Antibody mutations against a Propionibacteriaceae heavy metal transport/detoxification protein

The target is a heavy metal transport/detoxification protein from Propionibacteriaceae, possibly a single domain of it: MKSKYVVTGMTCGHCVNHVTEEVSALPGVRKVKVKLDDGSMAITSAEPIDFDAIKAAVTEAGEDYQVQPA

The starting antibody Fv, numbered sequentially along each chain, was: VH: QVQLQESGPGLVKPSETLSLTCTVSGGSMTSEHLHWGWIRQPPGKGLEWIGSIDPDGSTNYNPSLKSRVTISVDTSKNQFSLKMNSMTAADTAVYYCARLVVREDYDSPGRILGYFSYWGQGTLVTVSS VL: QSALTQPPSVSGAPGQRVAISCTGSSAEIGPDNYVHWYQQLPRTAPKLLIYGGSYRASGVPDRFSGSQSGTSASLVITGLQPEDEADYFCQSYPSSSGISVFGTGTKVTVL

Co-folded model of the target and the binder:
């Protein structure tokens, strides 16, 4: 399944690299695509992912980042 | 948080097969961006990459070890393993498992990162009769 | 398999700058791939220090910096501290082969 989010607070390409790495480690995640220009994040996964887990992973990548469902 | 832990025998007789398992906790092994590697370090010496495996079971091996190494993965058990045949005293080393991040660098499309983000604590394997 | 070339050791007094070189063939280090760096404190596992040539891993102080040009990379430690005494390894990932190549390692001694 594919779920969509918006991540705010990323200012650079390695911010994107960090968010991608942390979200990729979440249970059931198969693929993550993040774009810096609009903050979009698309997650391909076997099962629905708990939004609190997504928030925790994004926060681990950077304290100033926030994420909302798209 | 993600943790990796090696397990297996600490002593192997010459000519026998080493079998190690790495258990991944605090994260999953299903993402195409995360591969899983084995690295060893003889006492007092440097790091030598052994090989890696992706979630689909595709492997890459160090060419100098390829003839005697098999790496496998079981994503449902959050484990991957190393088998190395025909062990000798020269194979005495600390064996590490590690998570390998493989994806495009956002700043340079088409250019692949490829770094070991988390390491197990290592397990000493001694080859002795 | 070849290893990337590093000096066996470097040393400096507290507060000084040390630099560690990492060199390889054009197949190992070049415009298509990155050099990464690991710190190995005595009797511990390696820990990611620098990735993608110059990005610091989480929690790494800014006195550590990395750069990459041509077939070479460099790790620089400024403001050298006693806890920086460790072995340092570079690594490249030539993505066309999927092979990981480690450097020979450099022991940093704090005088």
């Amino acid at each position: 399944m594919k779920s969509k989010y918006v991540v705010t607070g990323m200012t650079c390409g390695h911010c994107v690299n960090h968010v991608t790495e942390e979200v990729s480690a979440l249970p059931g995640v198969r693929k993550v695509k993040v774009k810096l220009d609009d903050g979009s994040m698309a997650i391909t996964s076997a099962e629905p992912i708990d939004f609190d887990a997504i928030k925790a992973a994004v926060t681990e990548a950077g304290e100033d980042y926030q994420v909302q469902p798209a | 948080q993600v943790q990796l832990q090696e397990s297996g025998p600490g002593l192997v007789k010459p000519s026998e097969t080493l079998s190690l398992t790495c258990t991944v906790s605090g994260g999953s092994m299903t993402s195409e961006h995360l591969h899983w590697g084995w690295i060893r370090q003889p006492p007092g010496k440097g790091l030598e990459w052994i090989g890696s495996i992706d979630p689909d079971g595709s492997t890459n091996y160090n060419p100098s070890l390829k003839s005697r190494v098999t790496i496998s993965v079981d994503t449902s058990k959050n484990q991957f393993s190393l088998k190395m045949n025909s062990m000798t005293a020269a194979d005495t080393a600390v064996y590490y498992c590690a998570r390998l991040v493989v994806r495009e660098d956002y700043d340079s499309p088409g250019r692949i990162l490829g770094y070991f983000s988390y390491w197990g604590q290592g397990t000493l394997v001694t080859v002795s009769s | 398999q070849s290893a990337l070339t590093q000096p066996p050791s470097v040393s400096g007094a507290p507060g000084q700058r040390v630099a560690i070189s990492c060199t390889g063939s054009s197949a190992e280090i070049g415009p298509d791939n990155y050099v990464h760096w690991y710190q190995q404190l005595p009797r511990t596992a390696p820990k990611l220090l620098i990735y993608g040539g110059s990005y610091r891993a989480s929690g790494v102080p800014d006195r550590f910096s990395g750069s990459q040009s041509g077939t070479s990379a460099s790790l620089v430690i400024t403001g050298l501290q006693p806890e920086d005494e460790a072995d340092y390894f570079c690594q490249s990932y030539p993505s066309s082969s999927g092979i990981s190549v480690f450097g020979t390692g450099t022991k940093v001694t704090v005088l």

All structures here were predicted by computer, and the outcomes were calculated from their interfaces, not measured.

The first candidate changed VL Tyr55 to His, in CDR-L2, and predicted binding was essentially unchanged. The tyrosine had rested against target His14, and the histidine did the same, which suggested that a smaller aromatic ring could serve this contact. The starting design remained the parent sequence.

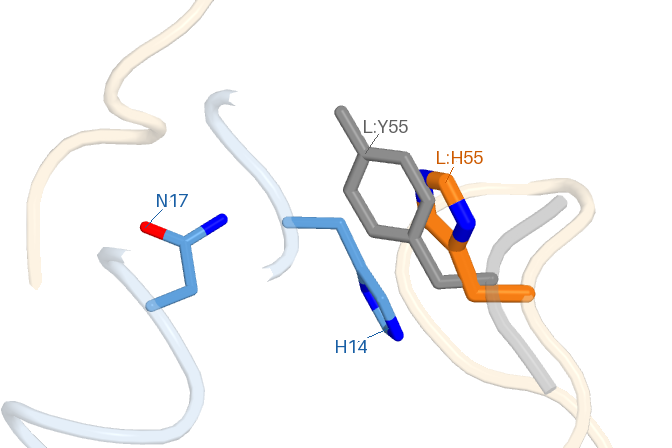
VL Tyr55 to His near target His14 and Asn17, with the old side chain in gray, the new one in orange and target residues in blue. Each close-up shows one of several predicted models, with close polar atoms joined by dashes; some don't hold up in repeat predictions, and the text doesn't count them.

Mutating VH Leu34 to Ile, in CDR-H1, reduced predicted binding. The leucine had lain against Ser24 and Ala25 on the target helix, whereas the isoleucine variant could not be placed with confidence. Isoleucine is the same size but branches closer to the backbone, so shape may have mattered more here than hydrophobicity alone. The leucine stayed.

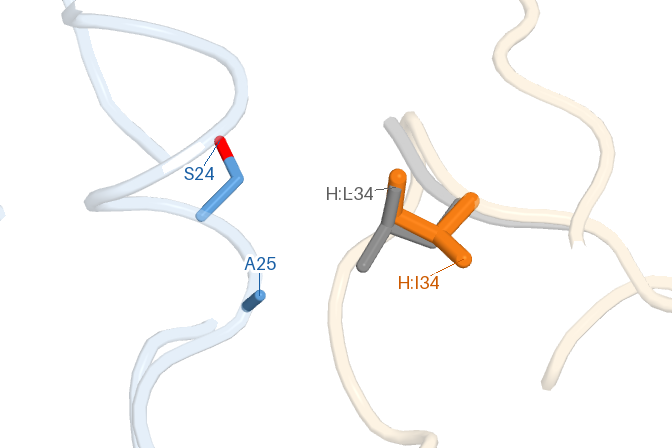
VH Leu34 to Ile, with target Ser24 and Ala25.

Next came VH Asp107 to His, in CDR-H3, together with VL Tyr55 to Asn, and predicted binding was reduced. The original residues had contacted target Gly13 and His14, respectively. The model gave no reliable arrangement for their replacements, and the loss could not be assigned to either mutation. Neither was kept.

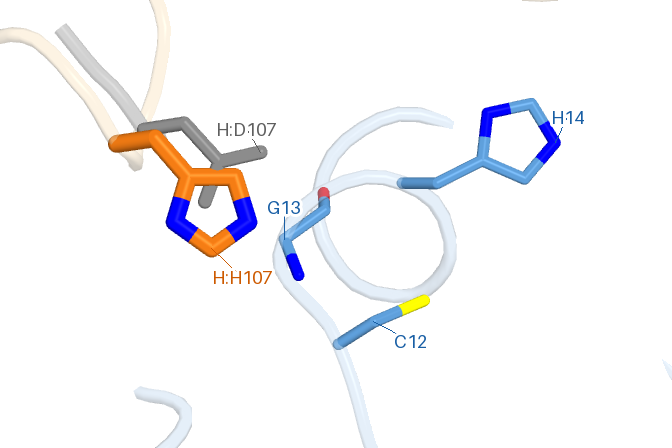
VH Asp107 to His, with target Cys12, Gly13 and His14.

With VH Glu104 to Pro, in CDR-H3, predicted binding improved. Both residues only grazed target Asn17, so the contacts did not explain the gain. Proline restricts the backbone and may have steadied the loop in a useful conformation, though removing a negative charge could also have contributed. This candidate became the parent sequence.

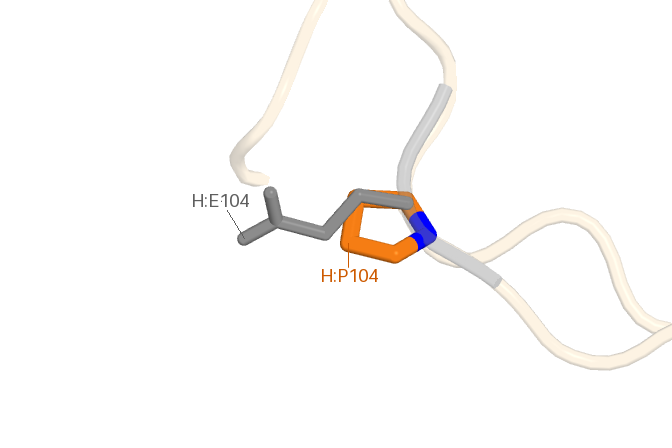
VH Glu104 to Pro, with no target residue close enough to be drawn.

Changing the neighboring VH Arg103 to Met brought a large improvement in predicted binding. The arginine had hydrogen-bonded to target Asn17 and lain against Thr20. Methionine gave up the hydrogen bond but stretched across target Asn17, Thr20 and Glu21. Around it, VH His33 gained contact with target Thr20 and VH Leu113 with target Asn17, while VH Asp107 lost its contact with target Gly13.

Although these helix residues are polar, their side chains also offer carbon surfaces. A flexible, uncharged chain probably fitted against them more closely, without the cost of drawing an arginine's charge out of water. VH Met103 joined Pro104 in the parent sequence.

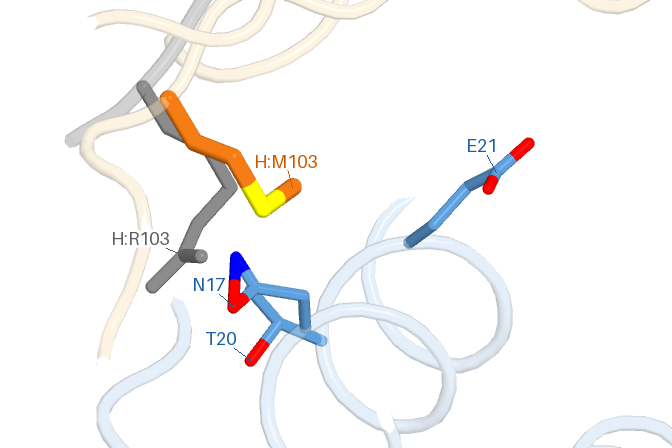
VH Arg103 to Met, with target Asn17, Thr20 and Glu21.

Predicted binding was sharply reduced by VH His33 to Asp, in CDR-H1. The histidine had touched target Thr20, Ser24 and Lys31 and hydrogen-bonded to the backbone of Val32, linking the target's helix and strand. Aspartate replaced all of this with a salt bridge to target Lys31. That charge pair was apparently poor compensation for the ring's broad contact and its hydrogen bond, and the histidine was retained.

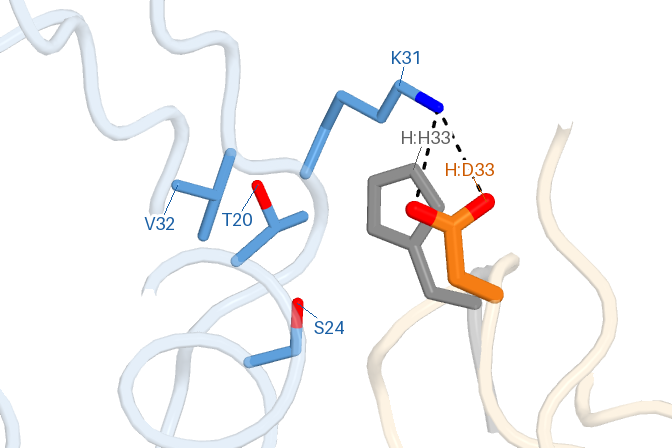
VH His33 to Asp, with target Thr20, Ser24, Lys31 and Val32.

A candidate combining VH Met103 to Ile with VL Tyr55 to Asn showed reduced predicted binding. Isoleucine kept the contact with target Thr20 but no longer reached Asn17 or Glu21, while the new VL asparagine still touched target His14. The shorter, branched side chain at VH 103 was a plausible cause, but the two mutations were not separated. Both were dropped.

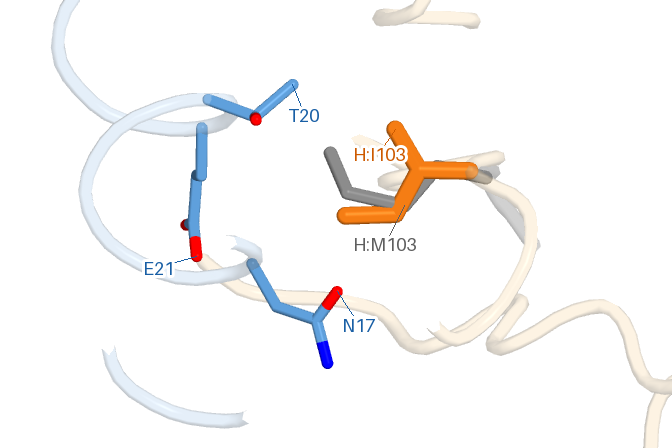
VH Met103 to Ile, with target Asn17, Thr20 and Glu21.

VH Leu34 to Pro greatly reduced predicted binding and was discarded. As with isoleucine at this position, no dependable bound structure emerged in place of the leucine's contacts with target Ser24 and Ala25. Proline lacks leucine's reach, and it may also have distorted the end of CDR-H1, a loop that made several hydrogen bonds to the target backbone.

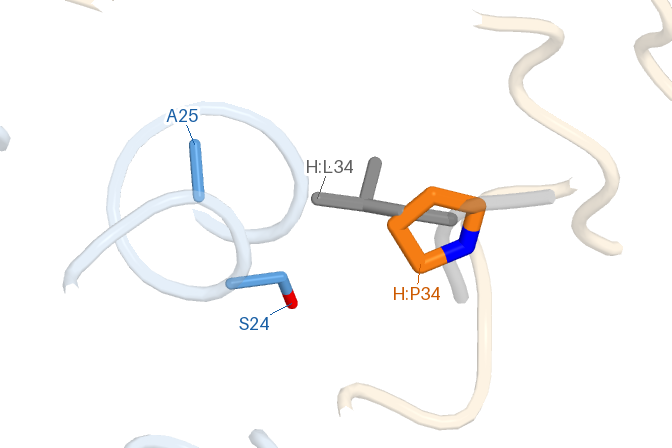
VH Leu34 to Pro, with target Ser24 and Ala25.

When VH Arg99 to Phe was paired with VH Tyr115 to Gly, both in CDR-H3, predicted binding was much reduced. The arginine had formed a salt bridge with target Glu21, and the tyrosine had both touched and hydrogen-bonded to that glutamate. Neither new side chain could supply a charge or a hydrogen bond, and the modelled complex was uncertain. Stripping Glu21 of two partners was a likely explanation, although each mutation's share was unknown. The parent sequence stood.

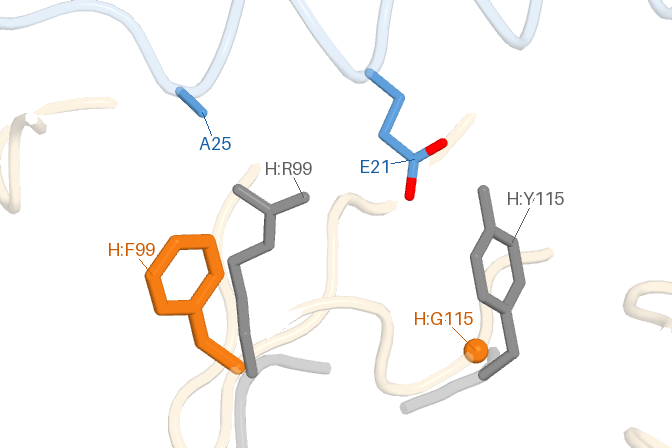
VH Arg99 to Phe and VH Tyr115 to Gly, with target Glu21 and Ala25.

Taking VH Met103 to Pro also reduced predicted binding. Where methionine had covered target Asn17, Thr20 and Glu21, proline made only a glancing contact with Asn17. Its compact ring presumably could not span the helix face, which supported the idea that this position needed length as well as nonpolar character. Methionine stayed.

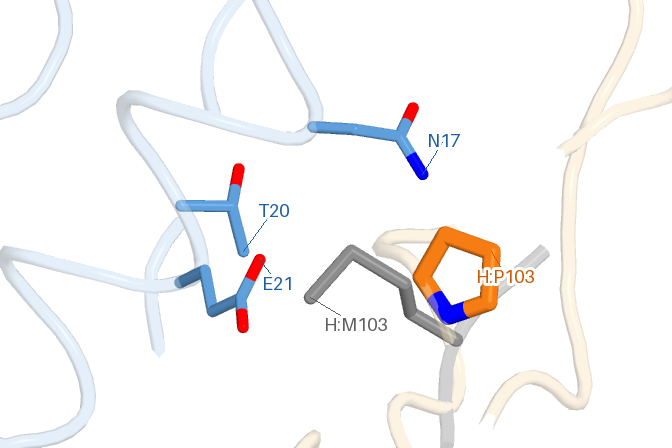
VH Met103 to Pro, with target Asn17, Thr20 and Glu21.

The mutation VH Leu113 to Phe, in CDR-H3, left predicted binding about where it was. Phenylalanine sat against target Asn17 as leucine had, and elsewhere VH Ser117 lost its hydrogen bond to target Glu21. There seemed to be room for the larger ring, but it found no additional partner and was not adopted.

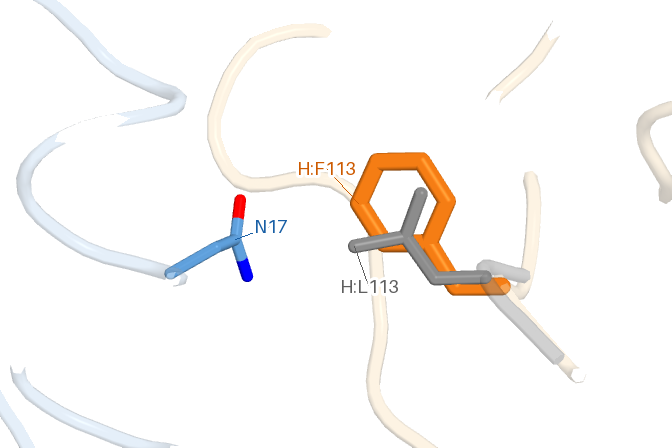
VH Leu113 to Phe, with target Asn17.

Predicted binding was likewise unchanged by VL Ala57 to Pro, in CDR-L2. Neither residue made a persistent contact with the target, and any stiffening of this loop brought no evident benefit. The parent sequence kept its alanine.

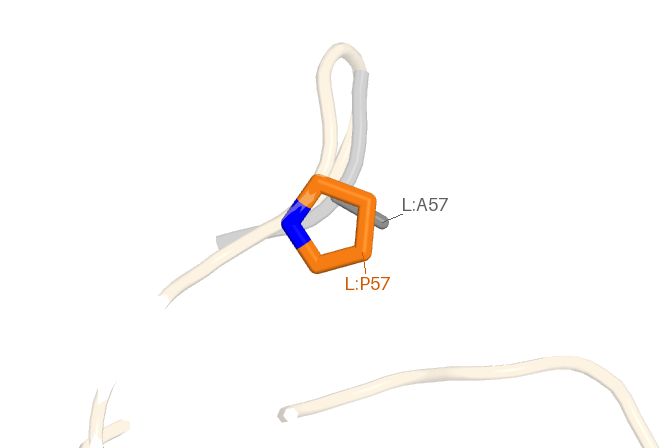
VL Ala57 to Pro, with no target residue close enough to be drawn.

For VH Ser117 to Arg, in CDR-H3, there was no appreciable change in predicted binding. The serine's hydrogen bond to target Glu21 became a salt bridge with added side-chain contact, and VH Tyr118 gained a hydrogen bond to target Glu22. However, VH His33 lost contact with target Thr20, and VH Met103 with target Glu21. These gains and losses may have cancelled, and the mutation was not carried forward.

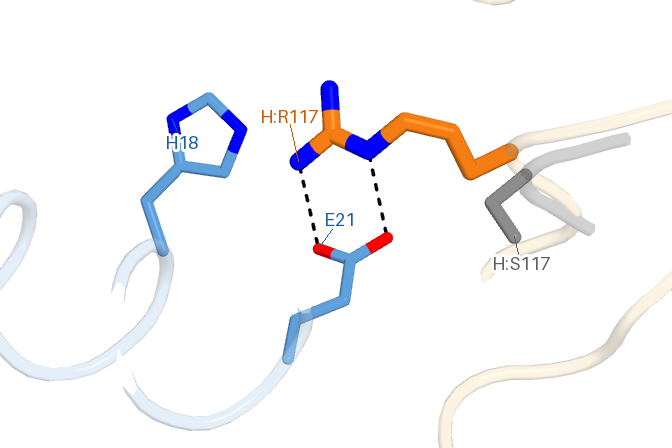
VH Ser117 to Arg, with target His18 and Glu21.

VL Pro31 to Thr, in CDR-L1, was then combined with VL Tyr55 to His, and predicted binding improved. Neither residue at VL 31 consistently touched the target, and the histidine simply preserved the contact with target His14, so the contacts offered no explanation. The histidine alone had been neutral in the starting design, hinting at an indirect effect of the threonine or of the pair. That earlier comparison involved a different parent, however, and the threonine was never tried alone. Both mutations entered the parent sequence.

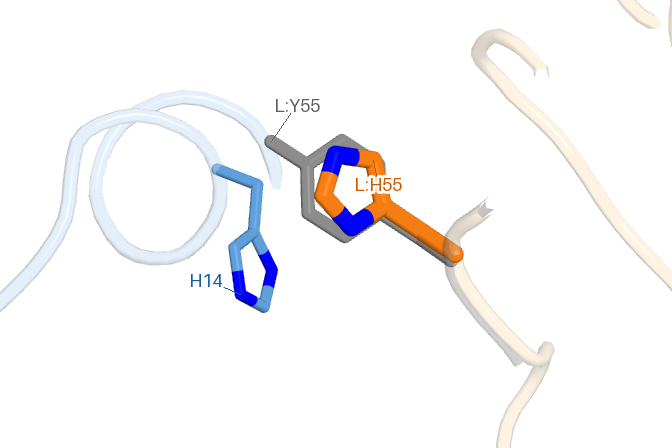
VL Tyr55 to His, with target His14.

A large reduction in predicted binding followed VH Ser28 to Asp, in CDR-H1. The serine's side chain had hydrogen-bonded to the backbone of target Ala25 and Leu26, where the helix runs into a loop. Aspartate kept the main-chain hydrogen bond to target Ala25, but its side chain instead touched target Pro27 and bonded to the backbone of target Gly28. Farther away, VH Pro104 lost a backbone hydrogen bond to target Asn17, VH Asp105 gained a bond to that residue, and VL Tyr51 gained one to target His14.

Serine can donate a hydrogen bond to the exposed carbonyls at the end of a helix, whereas a charged aspartate cannot and would tend to be repelled. That difference probably outweighed the new contacts, and the serine was retained.

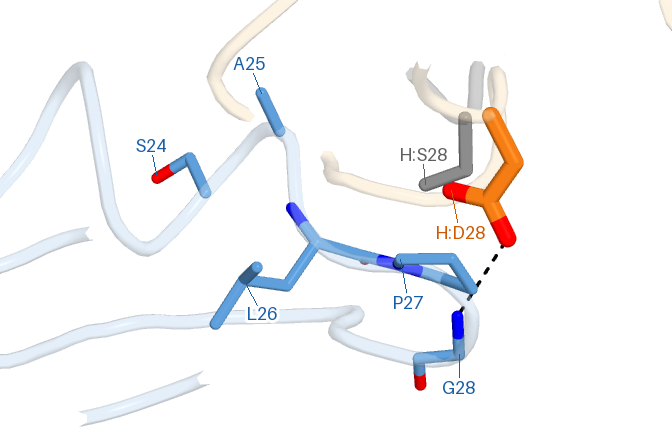
VH Ser28 to Asp, with target Ser24, Ala25, Leu26, Pro27 and Gly28.

Changing VH Leu100 to Ile, in CDR-H3, made no real difference to predicted binding. Neither side chain had a stable target contact. VH His33 gained contact with target Val32, while VH Tyr115 lost its packing against target Glu21 and VH Ser117 its hydrogen bond to it. The swap appeared only to rearrange nearby contacts, and it was not kept.

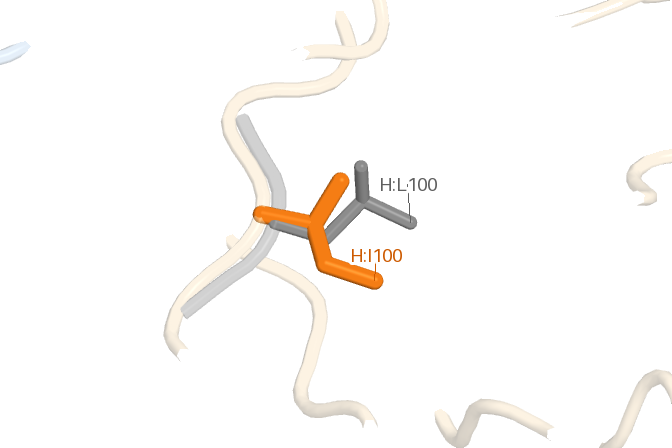
VH Leu100 to Ile, with no target residue close enough to be drawn.

With VH Ser117 to Asn, predicted binding was reduced. Asparagine still hydrogen-bonded to target Glu21, but VH Tyr115 no longer packed against that glutamate. The same packing had disappeared without penalty in the previous candidate, so it did not fully explain the result. Nor did size alone, since arginine had been tolerated here. The serine stayed.

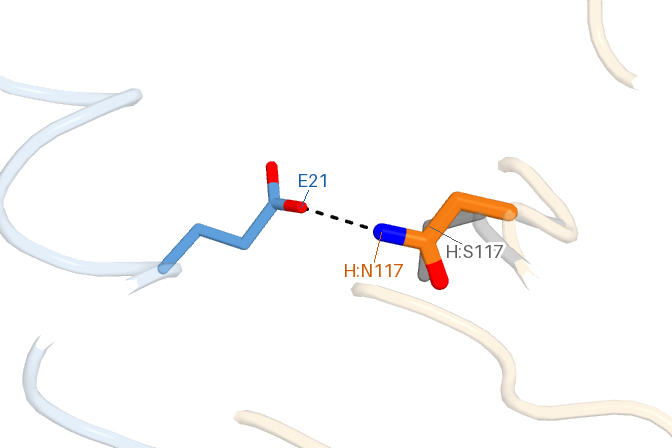
VH Ser117 to Asn, with target Glu21.

Pairing VH Ser28 to Asp with VH His33 to Phe reduced predicted binding. The aspartate again met target Pro27 and Gly28, this time with no hydrogen bonds left to Ala25 or Leu26. Phenylalanine kept only the contact with target Thr20, losing Ser24, Lys31 and the hydrogen bond to Val32, which its side chain could not make. VH Ser31 also traded its main-chain bond to target Val29 for a bond to the backbone of target Ser24. The reduction was milder than with the aspartate alone, for reasons the contacts did not reveal. Neither mutation was retained.

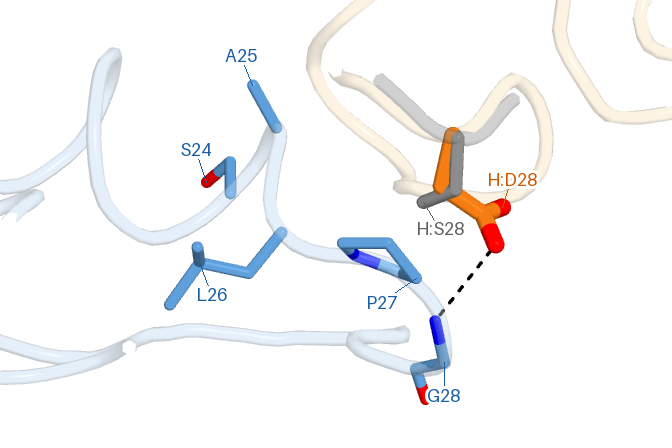
VH Ser28 to Asp, with target Ser24, Ala25, Leu26, Pro27 and Gly28.

The best design overall therefore carried VH Arg103 to Met, VH Glu104 to Pro, VL Pro31 to Thr and VL Tyr55 to His. Its interface was modelled with confidence, and its predicted binding was greatly improved over the start.

Its sequence was: VH: QVQLQESGPGLVKPSETLSLTCTVSGGSMTSEHLHWGWIRQPPGKGLEWIGSIDPDGSTNYNPSLKSRVTISVDTSKNQFSLKMNSMTAADTAVYYCARLVVMPDYDSPGRILGYFSYWGQGTLVTVSS VL: QSALTQPPSVSGAPGQRVAISCTGSSAEIGTDNYVHWYQQLPRTAPKLLIYGGSHRASGVPDRFSGSQSGTSASLVITGLQPEDEADYFCQSYPSSSGISVFGTGTKVTVL

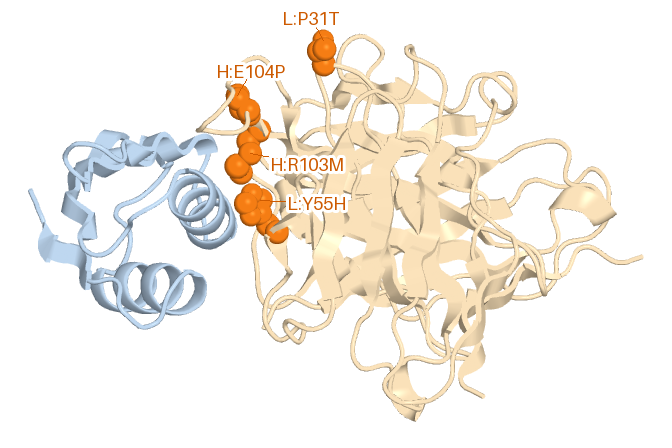
The whole final complex, with the target in pale blue, the binder in pale orange and side chains that differ from the start as orange spheres.

For this target, the predictions favored an interface carried mostly by VH. In CDR-H1, they favored a small hydrogen-bond donor, Ser28, at the end of the target helix and Leu34 against target Ser24 and Ala25. His33 supplied a ring that could both span helix and strand and bond to the backbone of target Val32. VH Thr30, Ser31 and Glu32 bonded to the backbone of target Val29 and Arg30, though they were never varied.

In CDR-H3, the predictions favored a long, flexible, uncharged side chain, Met103, across target Asn17, Thr20 and Glu21, with Pro104 beside it. Target Glu21 was well served by the positive charge of VH Arg99 and the hydroxyls of VH Tyr115 and Ser117, with arginine an equal alternative at 117. Either leucine or phenylalanine suited VH 113. VH Tyr106, also never varied, contacted target Gly13, Val16, Asn17, Lys35 and Leu36. VL contributed a ring at position 55 against target His14, with histidine favored when accompanied by VL Thr31.

The predictions argued against aspartate at VH 28 or 33, isoleucine or proline at VH 34, short side chains at VH 103, asparagine at VH 117, and removing VH Arg99 and Tyr115 together. They favored preserving close fit and hydrogen bonds to the target backbone over trading them for a new salt bridge.